The starting design was a 78-residue minibinder with three helices, modelled against UDP-2,3-diacylglucosamine hydrolase from an Oceanospirillaceae bacterium.

Target sequence: MRHLFISDLHLDPSRPHHIQALRDFCENKLQADYHLYILGDLFEVWLGDDMGLVAYADVIALLREQTDAGIKLFIQHGNRDFLLGKEFALATGATMLDEEAIIEINGQSVLVMHGDSLCIDDIDYQAFKAQVRAPSWQQEFVTLPPADRLKIAQQYRQQSTLMTANKEADIMDVNLPEVRQVMQQHQVHTLIHGHTHRPMVHQQDGLTRIVLGDWQGHFDYLLWPQNDTWHFLRQPI

Starting design: DDFFDDDGDMDDALAILMQLAILLANSTDPDERKELRKMIREIFREFGDDDDDAEELMRRFRRALEYYGIDIEEIFRD

Here is the predicted structure of the unmutated complex.
Amino acid sequence: MRHLFISDLHLDPSRPHHIQALRDFCENKLQADYHLYILGDLFEVWLGDDMGLVAYADVIALLREQTDAGIKLFIQHGNRDFLLGKEFALATGATMLDEEAIIEINGQSVLVMHGDSLCIDDIDYQAFKAQVRAPSWQQEFVTLPPADRLKIAQQYRQQSTLMTANKEADIMDVNLPEVRQVMQQHQVHTLIHGHTHRPMVHQQDGLTRIVLGDWQGHFDYLLWPQNDTWHFLRQPI
Amino acid sequence: DDFFDDDGDMDDALAILMQLAILLANSTDPDERKELRKMIREIFREFGDDDDDAEELMRRFRRALEYYGIDIEEIFRD
Repeated sequence: MRHLFISDLHLDPSRPHHIQALRDFCENKLQADYHLYILGDLFEVWLGDDMGLVAYADVIALLREQTDAGIKLFIQHGNRDFLLGKEFALATGATMLDEEAIIEINGQSVLVMHGDSLCIDDIDYQAFKAQVRAPSWQQEFVTLPPADRLKIAQQYRQQSTLMTANKEADIMDVNLPEVRQVMQQHQVHTLIHGHTHRPMVHQQDGLTRIVLGDWQGHFDYLLWPQNDTWHFLRQPI
Repeated sequence: DDFFDDDGDMDDALAILMQLAILLANSTDPDERKELRKMIREIFREFGDDDDDAEELMRRFRRALEYYGIDIEEIFRD
């Protein structure tokens, strides 16, 4: 069993070469017995399954081809695509993972997360997350006409840009004590996450934290073969 | 909201514009189509305080529309 991890593709119809890069990745890197994990922010804008299945029909079909071929596809919600729902999962054959998920690889428990919950110093983001992850908020939002959802999304993105422009980079990174606490709570020594767009392998005090980068100019992926160690790889798009 | 490595306002505008365009291309409701065109024009109006930026936004938007086979004349009809 081979496990393969990617994150933060931020697919968007305005950048079709990134969608093509995903197709090339699937054709060249995946085989029928692989487990593929996408650790959040697969899509740049997802405003409900009704809108997303239309806007990203080519991506949906591509992912369905992979799961029909026997690939196990696991997807976590990110901060851009937290409205991925049951119709998306059915259409792609994906399994939606919990926000903090444990994967057993070669007798080792590995924690996988998008990583946004670890950025506890970013008070504005955590407040936004609490609001939009409330079930009542989401139920109301997806009943709005699509034009109204887009208007709200545009307003949130404009506000996010203003708030981000005034923040220091360290505030928007993970909080290291929080990382340690979460790993201890799950009794794991390896964490894989994305979100911060700061690709690196951090090894300290017997703990390993692997950060996957975004798909911009090049992409990172983590390959973990059966009975072997992981390989952190980077390729041009 | 947590990504700082983009060309900011233009990338955000393009993402919203393409969602609007795809929704418009699939809409049969005249009132919805009118509202969507209004939103598209408003984004270009707000972004167009710098003529060079408005031209670059249009160039990138047109290129993306061509990839998806969406007729730009349908987007900007009155």

Binder helix 1 lay across a largely nonpolar target surface formed by P13, V45, V54, A55 and L150. Helix 2 met the target helix bearing A147, K151 and Q154, and helix 3 rested against target P13, S14 and P16. All structures and outcomes described here were computed rather than measured.

The first design changed binder I22 to tryptophan (I22W) and was strongly disfavored by the calculation. Isoleucine in helix 1 had packed against target P13, V54 and A55, whereas tryptophan only grazed V54. The hydrogen bond from binder Q19 to target Y56 also disappeared. The indole ring was probably too large for this site.

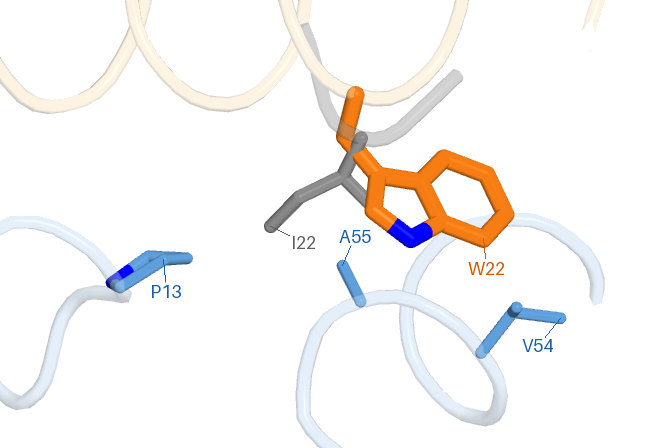
I22W beside target P13, V54 and A55, with the old side chain in gray, the new one in orange and target residues in blue. Here and below, any dashes link polar atoms that lie close in one sampled model; the discussion ignores those that don't recur across predictions.

D1T and I16V together underperformed the starting design in silico. The binder's N-terminal residue had scarcely touched the target, but I16 in helix 1 had packed on target Q154 and R157, and the shorter valine held neither. The binder shifted, losing contact with target V45, P146 and A147. Shortening residue 16 was a plausible cause, although the changes were not separated.

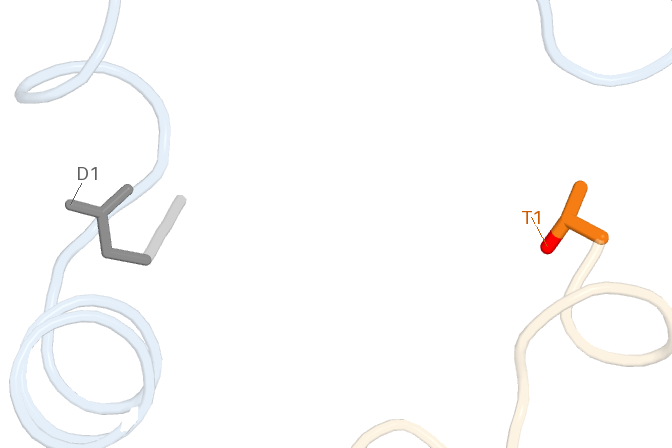
D1T, with the old binder laid onto the new pose and no target residue near enough to draw.

With A15M, predicted affinity rose. Alanine in helix 1 had only brushed its target neighbors, while methionine packed against target D12, E44, V45 and R157. Its long, flexible side chain probably filled vacant space. The binder resettled, bringing its L14 onto target S14 and its L23 onto target M51 and V54, at the cost of some other contacts. This became the best design so far, and A15M was carried forward.

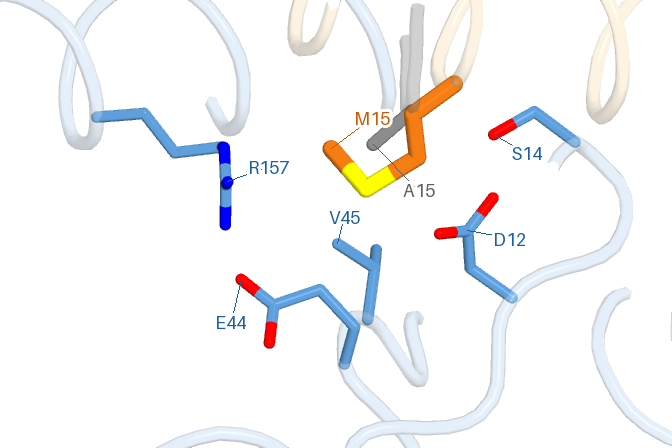
A15M among target D12, S14, E44, V45 and R157.

E32D and M39A, both in helix 2, left predicted affinity about the same. Binder E32 had been marginal to the interface, but M39 had packed on target A147, L150 and K151, and alanine barely reached A147. New packing by binder Q19 and L20 may have compensated. Neither change was kept.

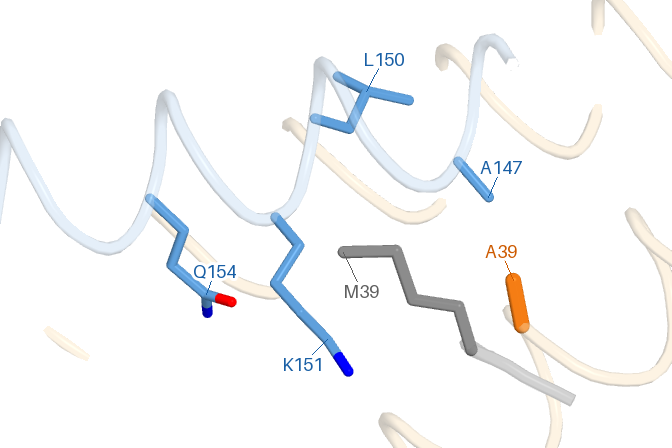
M39A near target A147, L150, K151 and Q154.

The I43A design was predicted to bind more weakly than the A15M design. By this stage binder residue 43 had no stable target contact, with either side chain. Nevertheless, binder M15 lost target E44, and binder L23 lost target M51 and V54. The isoleucine in helix 2 may have helped hold helix 1 in position.

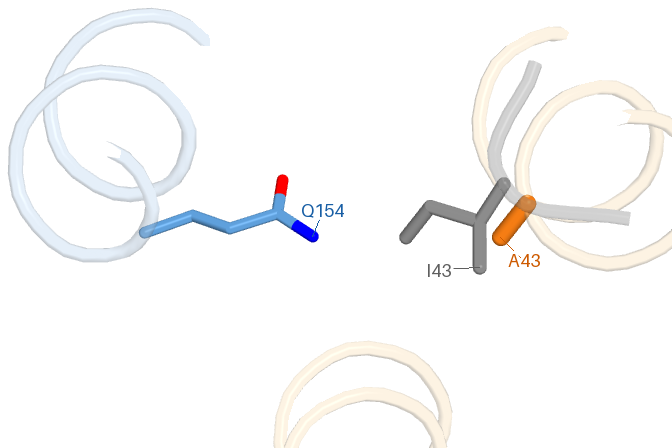
I43A near target Q154.

Combining I16E with E42G gave a design that was much less likely to bind, by the model. Binder residue 16 moved from target L150 to Q154, and glycine removed the salt bridge from helix 2 to target K151, although binder E35 formed one instead. Binder I22 and L23 both lost target V54. Glycine tends to destabilize helices, but neither change could be singled out.

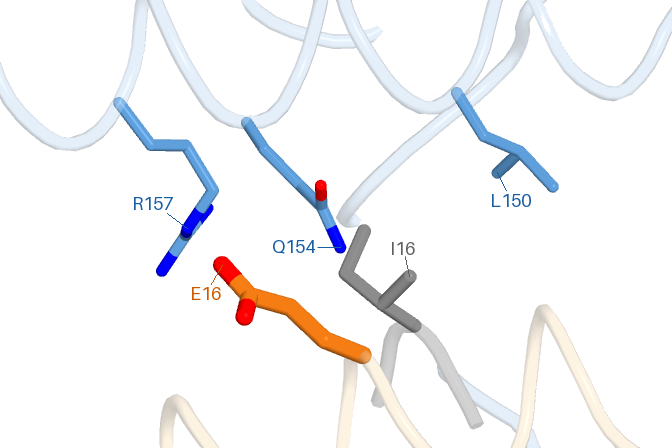
I16E near target L150, Q154 and R157.

Predicted affinity fell sharply with L14Y and M39V. Tyrosine in helix 1 packed on target S14 as leucine had, while valine kept only K151 of methionine's target partners. Because the earlier design with alanine at 39 had held its ground, lost packing alone was an unconvincing explanation. Tyrosine's bulk or valine's poor suitability for helices may have contributed.

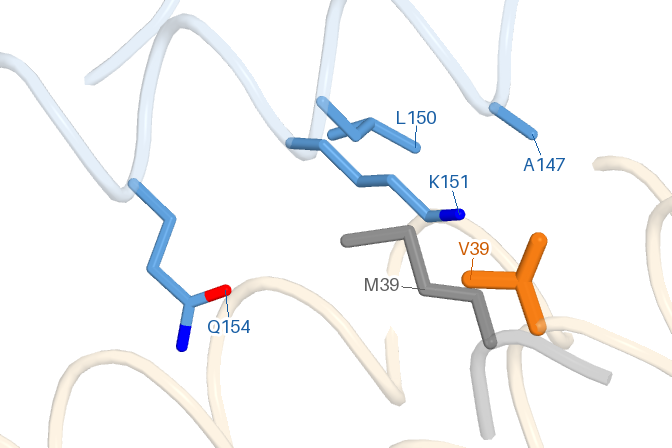
M39V beside target A147, L150, K151 and Q154.

N26F, in helix 1, underperformed the best design so far by a wide margin in silico. Phenylalanine packed on target V54, as asparagine had, but binder L23 lost its own contact with that residue. The ring may have crowded a surface that its neighbor already covered.

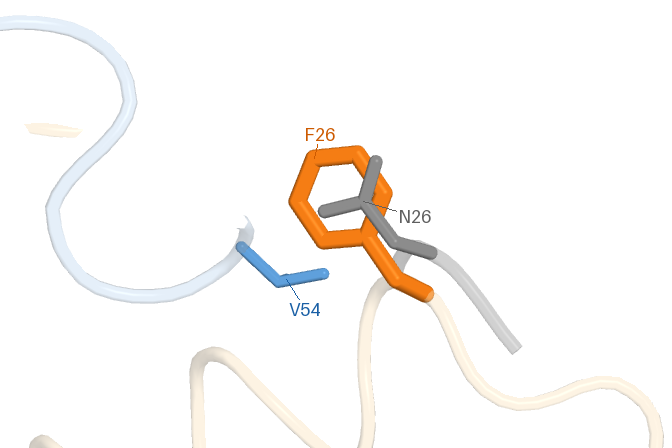
N26F beside target V54.

The design with D2Y and Q19I was predicted to bind more tightly than the A15M design. Binder residue 2, in the N-terminal loop, made no steady target contact before or after. In helix 1, isoleucine gave up glutamine's hydrogen bond to target Y56, kept target L150 and added packing on P13 and V45. A branched hydrocarbon suited these nonpolar neighbors, making Q19I the likelier contributor, though it was not tested alone. Both changes were carried forward with A15M in the new best design so far.

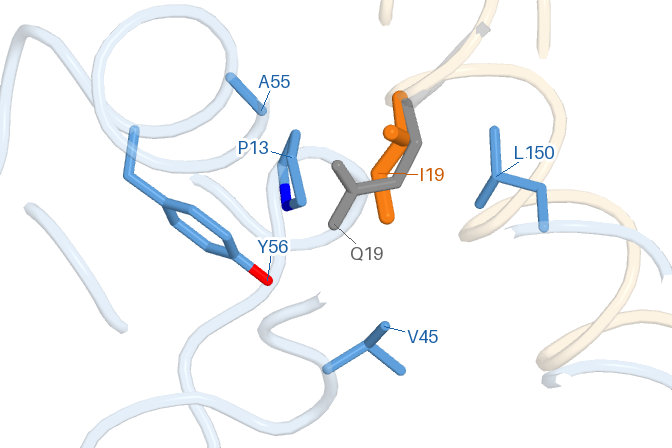
Q19I among target P13, V45, A55, Y56 and L150.

I16D with M39Y was neither favored nor disfavored by the calculation. Aspartate replaced packing on target Q154 with a salt bridge to target R157, and tyrosine kept methionine's contacts with target A147, L150 and K151. The pose shifted and binder I19 lost target V45, possibly cancelling any gain. The pair was not retained.

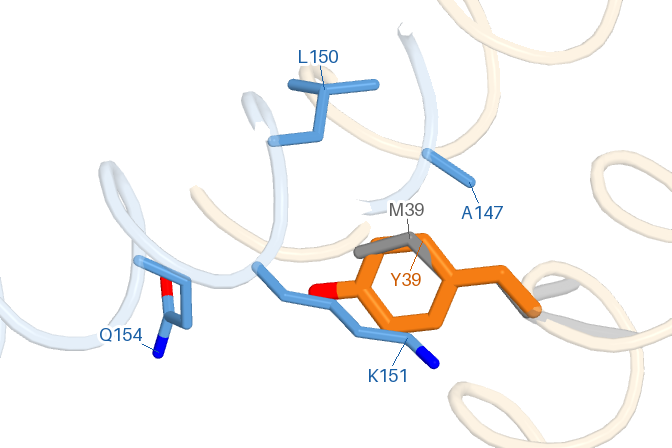
M39Y against target A147, L150, K151 and Q154.

I16D alone also performed about as well in silico as the best design so far. Where isoleucine had packed on target Q154, the carboxylate hydrogen-bonded to it and paired with target R157, and the side chain touched target L150. As the binder moved, however, its M15 lost target R157 and its I19 lost target V45 and L150. Polar contacts appeared to have been bought with nonpolar packing.

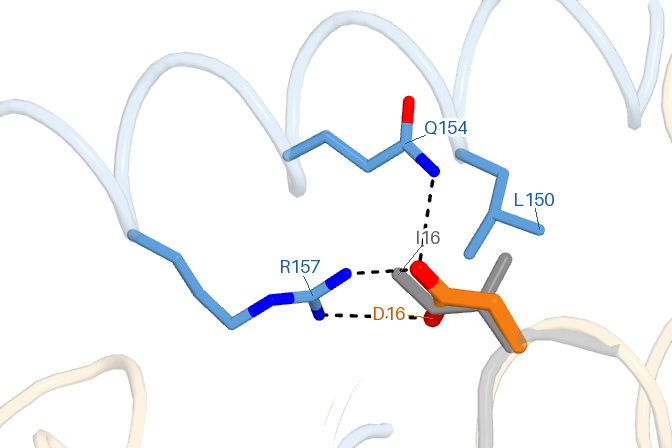
I16D with target L150, Q154 and R157.

D7E made no appreciable difference to predicted affinity. The change lengthened an acidic side chain early in helix 1, and neither form held a contact with the target.

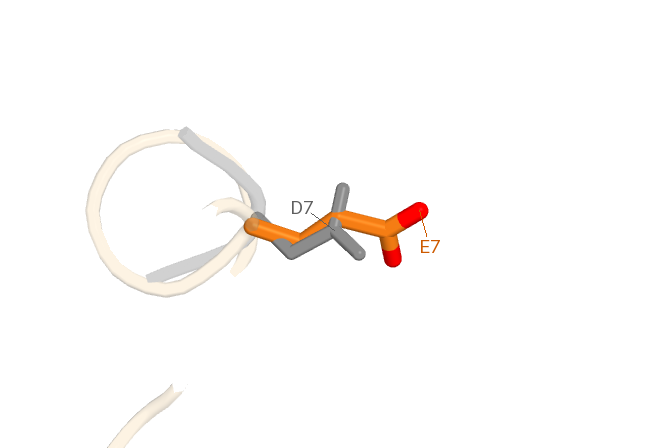
D7E, with no target residue close enough to be drawn.

The design carrying I16D and L36Y was about as likely to bind, by the model, as the best design so far. Aspartate again engaged target Q154 and R157. In helix 2, tyrosine packed on target P146, where leucine had only skimmed A147. The pose shifted and binder I19 once more lost target V45 and L150, which may have offset these additions.

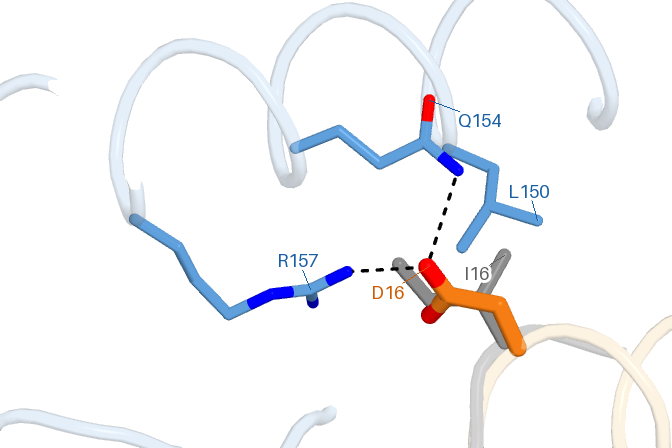
I16D beside target L150, Q154 and R157.

With M39Y and A64L, predicted affinity stayed level. Tyrosine preserved methionine's packing and added a hydrogen bond to target Q154. In helix 3, leucine reached target S14 and P16, where alanine no longer held any steady contact. The contacts did not explain why these additions brought no benefit.

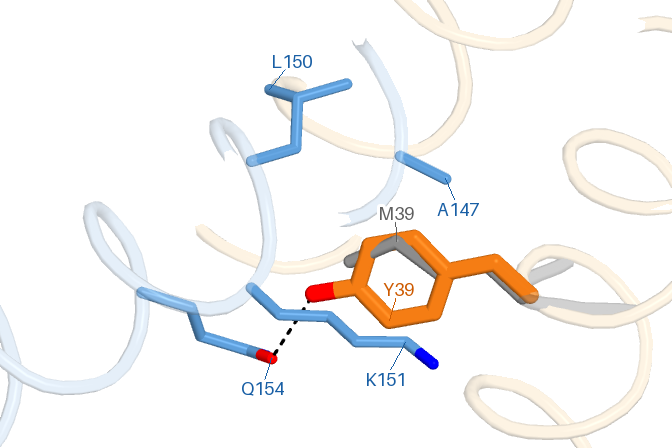
M39Y with target A147, L150, K151 and Q154.

R37N with A64L likewise matched the best design so far in silico. Binder residue 37, in helix 2, stayed clear of the target as either arginine or asparagine. Leucine again packed on target S14 and P16, suggesting that this edge of the interface had room for a larger side chain but gained little from one.

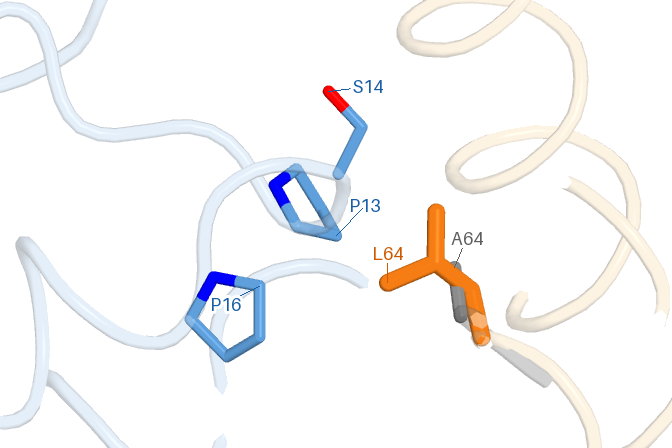
A64L near target P13, S14 and P16.

M39Y on its own was predicted to bind about as tightly as the best design so far. The pose shifted, and tyrosine took over methionine's packing on target A147, L150 and K151 while hydrogen-bonding to target Q154. That bond may have been worth little more than the bonds to water it would replace.

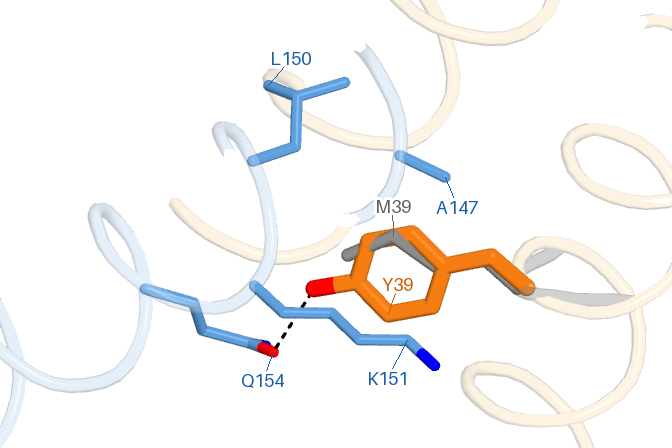
M39Y beside target A147, L150, K151 and Q154.

The calculation was indifferent to D52G. Neither aspartate nor glycine at this helix 3 position had a stable target contact, although the pose moved. The change was not kept.

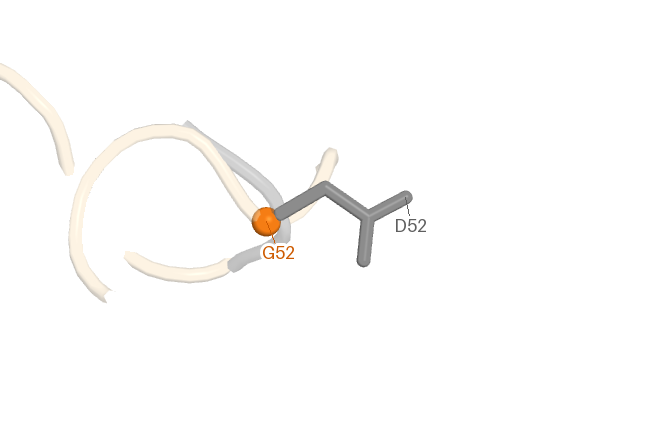
D52G, with no target residue near enough to be shown.

The best design overall was therefore the one carrying D2Y, A15M and Q19I. It outperformed the starting design in silico, and its interface was predicted with confidence.

Final design: DYFFDDDGDMDDALMILMILAILLANSTDPDERKELRKMIREIFREFGDDDDDAEELMRRFRRALEYYGIDIEEIFRD

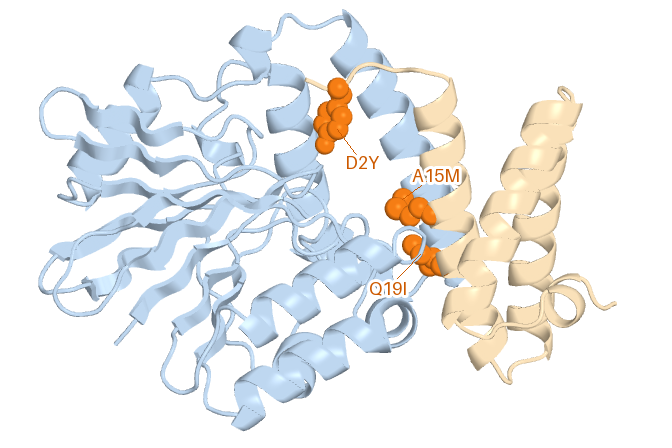
The final complex, with the target in pale blue, the binder in pale orange and side chains differing from the start as orange spheres.

For this target, the predictions favored a binder whose first helix carried closely fitting nonpolar side chains. These were a long, flexible methionine at 15 against target D12, E44, V45 and R157, an isoleucine at 22 against target P13, V54 and A55, and probably an isoleucine at 19 against target P13, V45 and L150. Binder M18, L20 and L23 extended this surface, and Y67 and Y68 covered target P16 and P13. Salt bridges joined binder D12 to target R157 and binder E42 to target K151. Binder position 39 accepted methionine or tyrosine, and position 16 isoleucine or aspartate, with no clear preference.

The predictions disfavored large aromatic rings at binder positions 22 and 26, near target V54, and trimming binder I43 to alanine. The pairs D1T with I16V, I16E with E42G, and L14Y with M39V were also disfavored. Extra polar or peripheral contacts brought no predicted gain, so the calculation chiefly favored filling the site around target V45 while preserving the packing on target V54.